# A helical minibinder against an aralkylamine N-acetyltransferase

The target was an aralkylamine N-acetyltransferase from a fruit fly of the ananassae subgroup.

Target sequence, possibly one domain of the protein: MTTNTKDGITIRPMTEDDLDTVSDFVVNNFLVDEPLTGTIDWTKYPTVKDKMDEKHRAMRQQGLSLTAVDDNKNGEIVGFCLAVSQTQEDLESKLPVIERSPPEIAAILKLGDYMQRKVDIFKLYGVDKVLYSHMTFVKPGMRGKQVGSRLAQTLIQLGRTQGFKVMTAMCSSFFSGNQKEALGMKIVFQQPYAEYKDDEGKVIFSPPAPHTRARMLAMEL

The starting design was a minibinder of 66 residues in three helices.

Starting sequence: MSRRSEEDAEDRAAARRAFEEFRREMEAGNRDDALLLLVLMASIMSVRARRLLFDLVDEFLDERRR

Modelled complex:
Amino acid sequence: MTTNTKDGITIRPMTEDDLDTVSDFVVNNFLVDEPLTGTIDWTKYPTVKDKMDEKHRAMRQQGLSLTAVDDNKNGEIVGFCLAVSQTQEDLESKLPVIERSPPEIAAILKLGDYMQRKVDIFKLYGVDKVLYSHMTFVKPGMRGKQVGSRLAQTLIQLGRTQGFKVMTAMCSSFFSGNQKEALGMKIVFQQPYAEYKDDEGKVIFSPPAPHTRARMLAMEL
Amino acid sequence: MSRRSEEDAEDRAAARRAFEEFRREMEAGNRDDALLLLVLMASIMSVRARRLLFDLVDEFLDERRR
């Protein structure tokens, strides 16, 4: 069972009814706080919430995403994890997307594509698919209640039950990368932002301290 | 109908729905938002559906250059 309860917090499979709240947290909190997306003027994209809802709905349908709720506050959502199955083909088709993206979005996608091409995770672990931990969010004010670590431990258990052999993540922030390492994930590639330059030698991303590098992480399940 | 033929029909339908939304946003003058749509929808589509979508998008963009 992927449902567990401790200290008044229940972690369970994400449901259709969760999606509006999940997308609100993404648009209002995650995109603003994330070191790369946080530099984007999202008012240029007035339908971003609706498009995020569609994306999150599709991701949830795979059955790999989790929601954390506070039983003492009528099931208020206090965190979530969006996760998907990825194959090598899913990653190899990103160039057409990048070529058609707005420049500020393309720059972020190019970094991810660059890093994934430095290490072929499927070949490194001899697998055809991975469990990709796309996003973990914990509501402000829930720090110190281990919601993030419980979401991650539940995802690991779900991944094992579903037959995944490897879980992966891409982390742009100091905090998320450190959280993944603390879970036992290993850095398989990292890119210091200060060393990531365009063809003219200009540094492309200068996020604020303490964010110094993007990390690609993996763990065997 | 075979599972393969059903999957092909689903891919075509998904690509056409995404393209129609893209086209509407472009015709409304919302180019940046339309391009964001492509990024987000492509991330959830099968490889074949993405290919079909981009074919439609590229044809549309080529026609607007004329």

The site spanned two stretches of the target. One ran from W42 to M59 and included Y45, T47, K51 and K55. The other ran from E89 to L109, with acidic residues at its beginning, followed by V97, R100 and I105. The binder's second helix lay across both, its first helix reached target K51, and its third faced the later stretch.

Structures and outcomes alike were computed, not measured, with every effect resting on a score for the predicted interface. Each mutant was made from the current lead, the best design up to that point, and compared with it.

## Helices 2 and 3

The first mutant carried V47R, at a binder valine in helix 3 that rested against target E89. It was far inferior by the score, and the starting design remained the current lead. No reliable binding pose emerged. Arginine beside glutamate looks complementary, and the contacts did not explain why it fared poorly in this background.

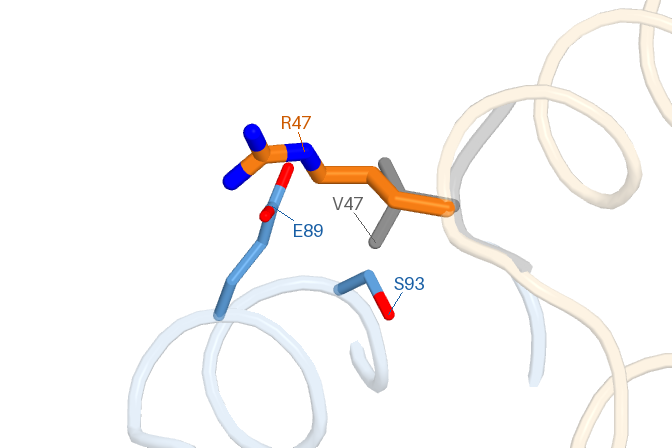
V47R near target E89 and S93, laid onto the earlier design's pose, with the old side chain gray, the new one orange and target residues blue. Here and below, any dashes link polar atoms that lie close in one sampled model; the description keeps to bonds found in a majority of the models.

The next mutant combined L37F and L61E. Binder L37 lay against target K51, while L61 had no consistent partner. Predicted affinity was higher, and this became the current lead. F37 covered both target K51 and E54, and E61 grazed target R100. Binder E25, L40 and I44 also gained packing against target K51, K55 and M59, respectively. An aromatic ring can lie along the hydrocarbon stems of charged side chains, and glutamate suits a nearby arginine, so either substitution could have helped.

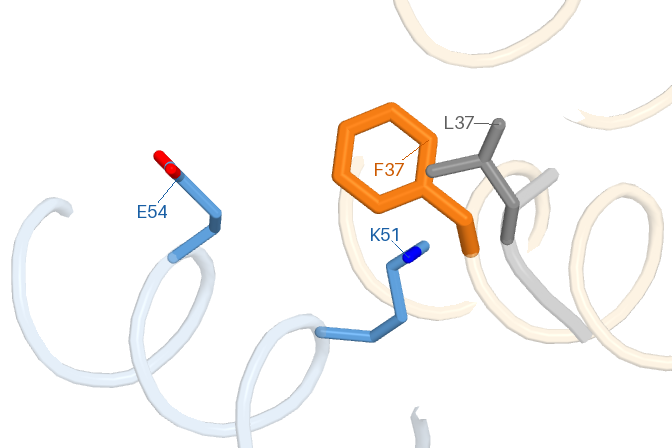
L37F with target K51 and E54.

D32N altered a binder aspartate at the start of helix 2 that leaned on target Y45. The mutant was far superior by the score and was carried forward. N32 kept the tyrosine contact and added a hydrogen bond to the backbone of target K44. Unlike aspartate, asparagine is neutral and can donate a hydrogen bond, and either property may have suited this edge of the site.

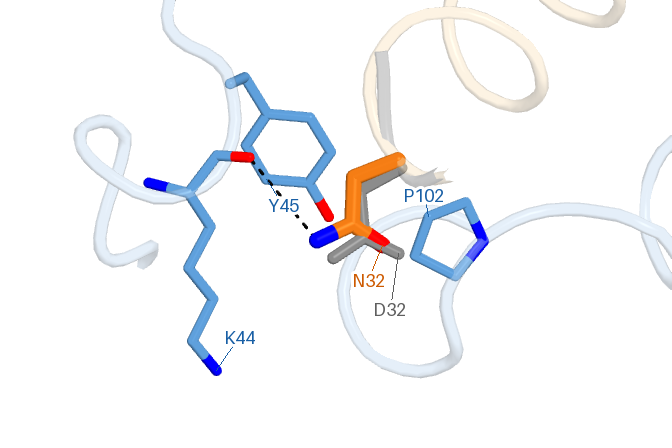
D32N with target K44, Y45 and P102.

## Helix 1 and target K51

Binder E25 packed against target K51 and formed a salt bridge with it. With E25Q, predicted affinity was lower, so the current lead stood. Glutamine preserved the packing but lost the bridge, and binder R24 now sat close to the similarly charged lysine. Since the two side chains are similar in size, the missing negative charge was the likely cause.

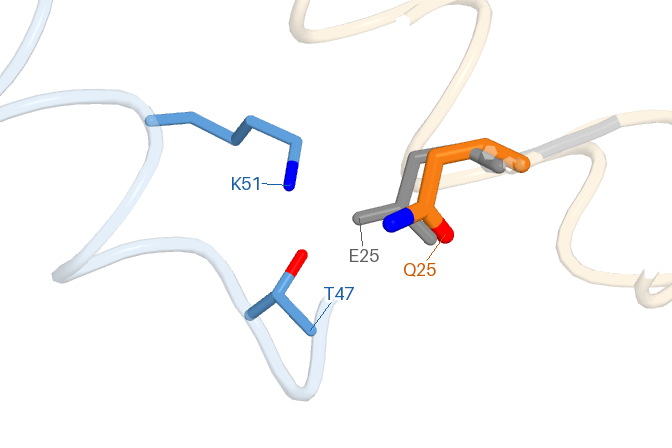
E25Q with target T47 and K51.

E25A was then paired with R51H, at a binder arginine that formed a salt bridge with target E92. This mutant proved far inferior by the score and was dropped. A25 had no lasting contact, H51 only brushed E92, and binder N32 lost its backbone hydrogen bond. Removing salt bridges on both sides of the interface probably hurt, though their shares could not be separated.

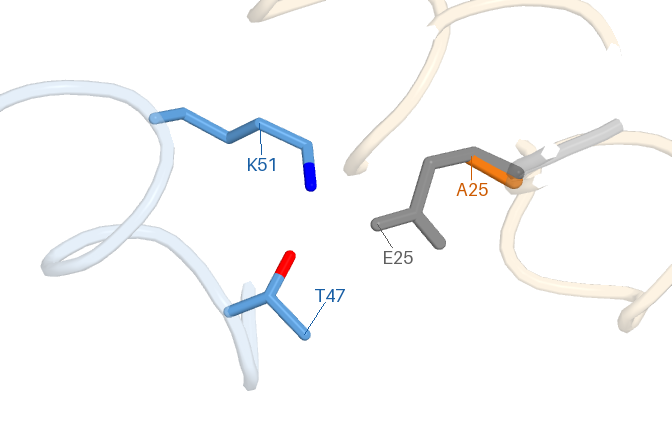
E25A with target T47 and K51.

## Along helix 2

D33M and I44E came together. Binder D33 nestled against target Y45, P46 and T47, hydrogen bonding to the threonine's side chain and backbone, while binder I44 touched target K55, A58 and M59. Predicted affinity was far lower, and the mutant was discarded. Its placement on the target was uncertain. Methionine could not readily replace those hydrogen bonds, and glutamate brought charge to a largely nonpolar patch, so either might have been responsible.

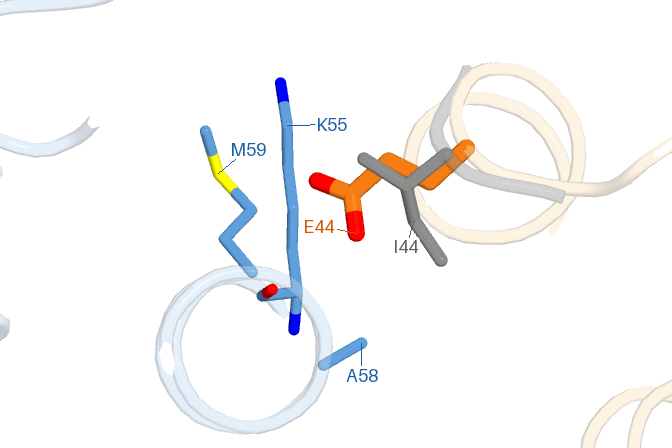
I44E near target K55, A58 and M59, laid onto the earlier design's pose.

Another mutant joined A42W with V47R. Binder A42 touched target V97, and binder V47 by then touched target E89 and E92. The pair was superior by the score and became the current lead. The new tryptophan spread across target E92, K94 and V97, while R47 kept the valine's partners. Binder R50 gained a salt bridge to target E92 and lost its close approach to target K94, and binder S43 hydrogen bonded to target K55. The large ring may have filled spare space and steadied this region. However, A42W was never tested alone, and the background had changed since the first V47R mutant, so neither substitution could be credited individually.

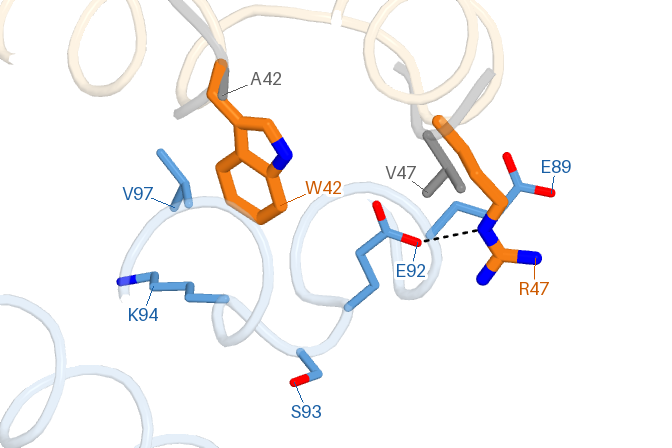
A42W and V47R with target E89, E92, S93, K94 and V97.

## Helix 1, the loops and the target's nonpolar patch

E25D shortened the binder glutamate that packed and paired with target K51. Predicted affinity was about the same, and the current lead was retained. Aspartate kept the salt bridge without the packing. Alongside E25Q, this suggested that charge mattered more here than length.

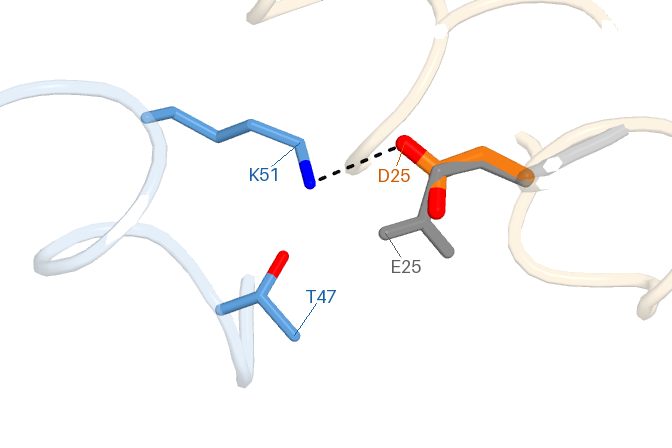
E25D with target T47 and K51.

R17Q replaced a binder arginine in helix 1 that had no regular contact with the target. The score hardly moved, and the substitution was not kept. Q17 likewise found no partner. As with E25D, the bond from binder S43 to target K55 disappeared, suggesting that it contributed little.

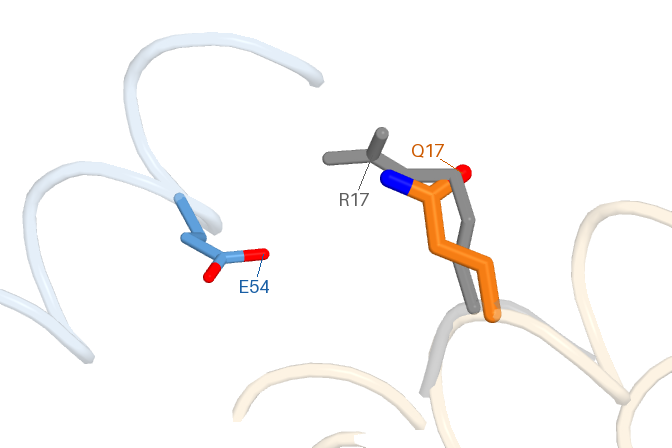
R17Q with target E54.

V39A trimmed a binder valine that sat against target V97, I105 and L109. The mutant was comparable by the score, leaving the current lead in place. Alanine only skimmed those residues and target S101, but binder E25 and D33 gained hydrogen bonds to target T47 and the V48 backbone, respectively. These may have offset the thinner packing.

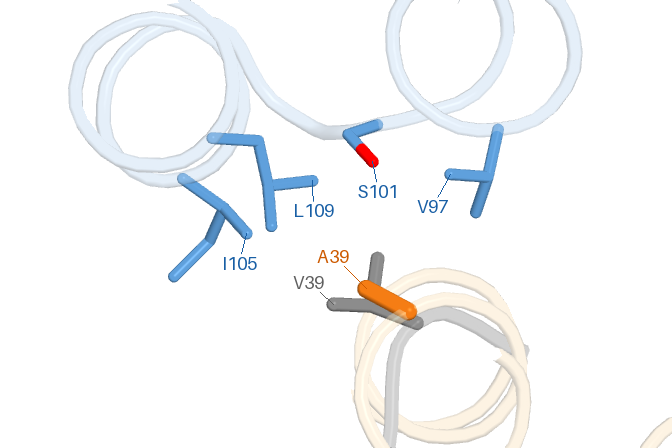
V39A with target V97, S101, I105 and L109.

A14F and S46N changed two binder residues without stable target contacts, one in helix 1 and one in a loop. Predicted affinity stayed about level, and neither was adopted. F14 grazed target A58 and N46 grazed target D90, probably too lightly to matter. The salt bridge from binder R51 to target E92 was lost with no evident net cost.

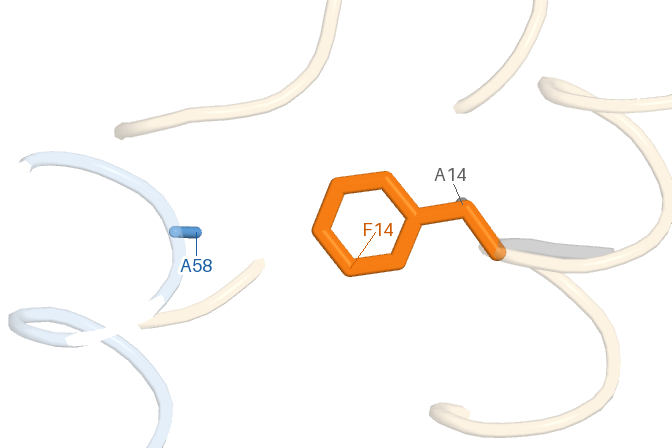
A14F with target A58.

N30R lengthened a binder loop residue that made no persistent contact. This mutant roughly matched the current lead by the score and was set aside. R30 settled against target T47, while binder N32 lost its bond to the target K44 backbone. The changes may have cancelled, or that bond may have been only part of the benefit of D32N.

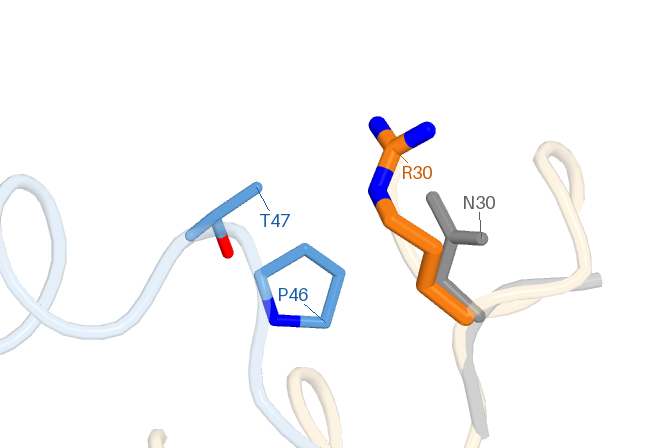
N30R with target P46 and T47.

E25D and S46N were then combined, altering the binder's glutamate partner for target K51 and its uninvolved loop serine. There was little difference in predicted affinity, so the current lead held. D25 again maintained the salt bridge and N46 again just reached target D90, consistent with both substitutions being tolerated.

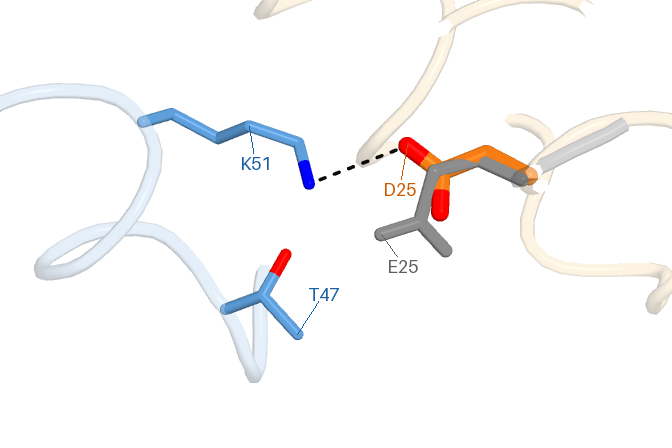
E25D with target T47 and K51.

## Helix 2 and the acidic patch facing helix 3

L40I was tested with R50E. Binder L40 lay against target K51, M52 and K55. Binder R50 hydrogen bonded to the backbone of target E89 and D90 and formed a salt bridge with target E92. The mutant ranked far inferior by the score and was not taken up. It could not be placed with confidence. Reversing a charge among acidic residues was a plausible cause, although isoleucine's different branching could also have disturbed the packing.

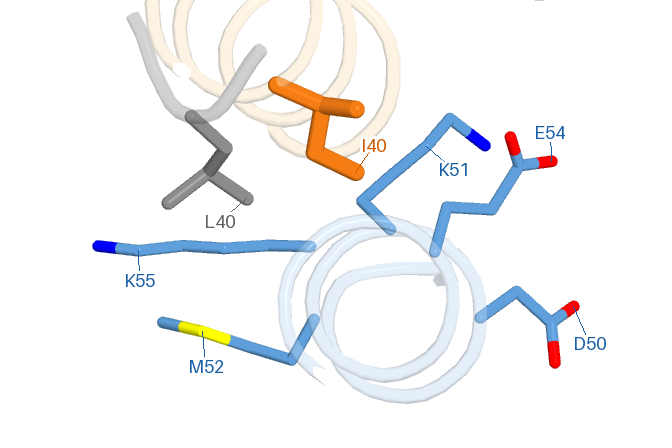
L40I near target D50, K51, M52, E54 and K55, laid onto the earlier design's pose.

R47N and R50M replaced two binder arginines, the first resting on target E89 and E92, the second holding the network of bonds just described. Predicted affinity was far lower, and the current lead stayed. N47 made hydrogen bonds to target E92, K94 and the E89 backbone, but M50 merely brushed target V97. Binder W42 and R51 also lost their contacts with target E92. Both mutants lacking binder R50 thus did badly, which pointed to its importance, although neither isolated it.

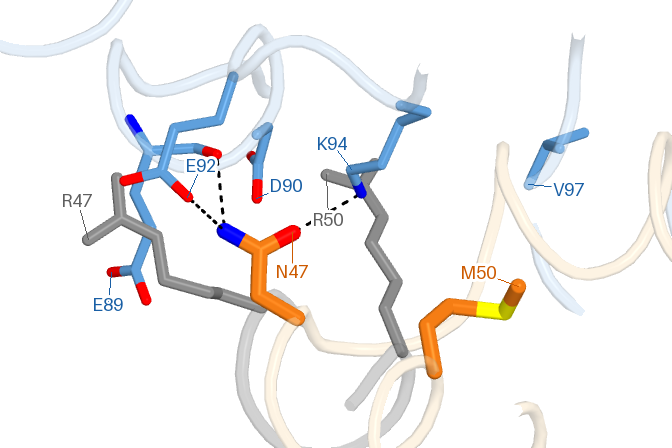
R47N and R50M with target E89, D90, E92, K94 and V97.

## What this target wants from a binder

The best design carried D32N, L37F, A42W, V47R and L61E. It was far superior to the start by the score, and its interface was predicted with confidence.

Final sequence: MSRRSEEDAEDRAAARRAFEEFRREMEAGNRNDALLFLVLMWSIMSRRARRLLFDLVDEFEDERRR

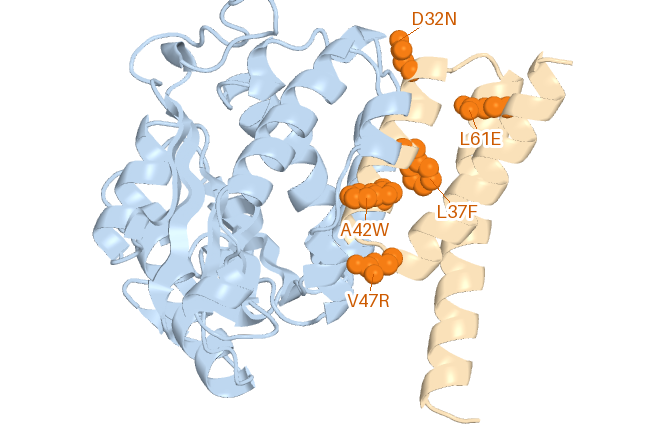
The whole final complex, with the target pale blue, the binder pale orange and the side chains that differ from the start as orange spheres.

The predictions favored a nonpolar face on binder helix 2. L36 met target Y45 and V48, F37 and L40 flanked target K51, I44 covered target A58 and M59, and W42 reached target V97, as did F54 from helix 3. Binder position 39 tolerated either valine or alanine.

Around that face, they favored matched polar groups: asparagine at binder position 32, aspartate at 33 for target T47, and either acidic side chain at 25 for target K51. Helix 3 presented arginines, notably R50, to the target's E89–E92 patch, and D58 and E61 to target R100. The clearest single-substitution evidence concerned binder positions 25 and 32.

The predictions argued against neutralizing binder position 25 and, less directly, against replacing binder D33 or R50 or placing a charge at 44. Arginine at binder position 47 depended on its background, and the substitutions tried at peripheral positions 14, 17, 30 and 46 offered no clear predicted gain.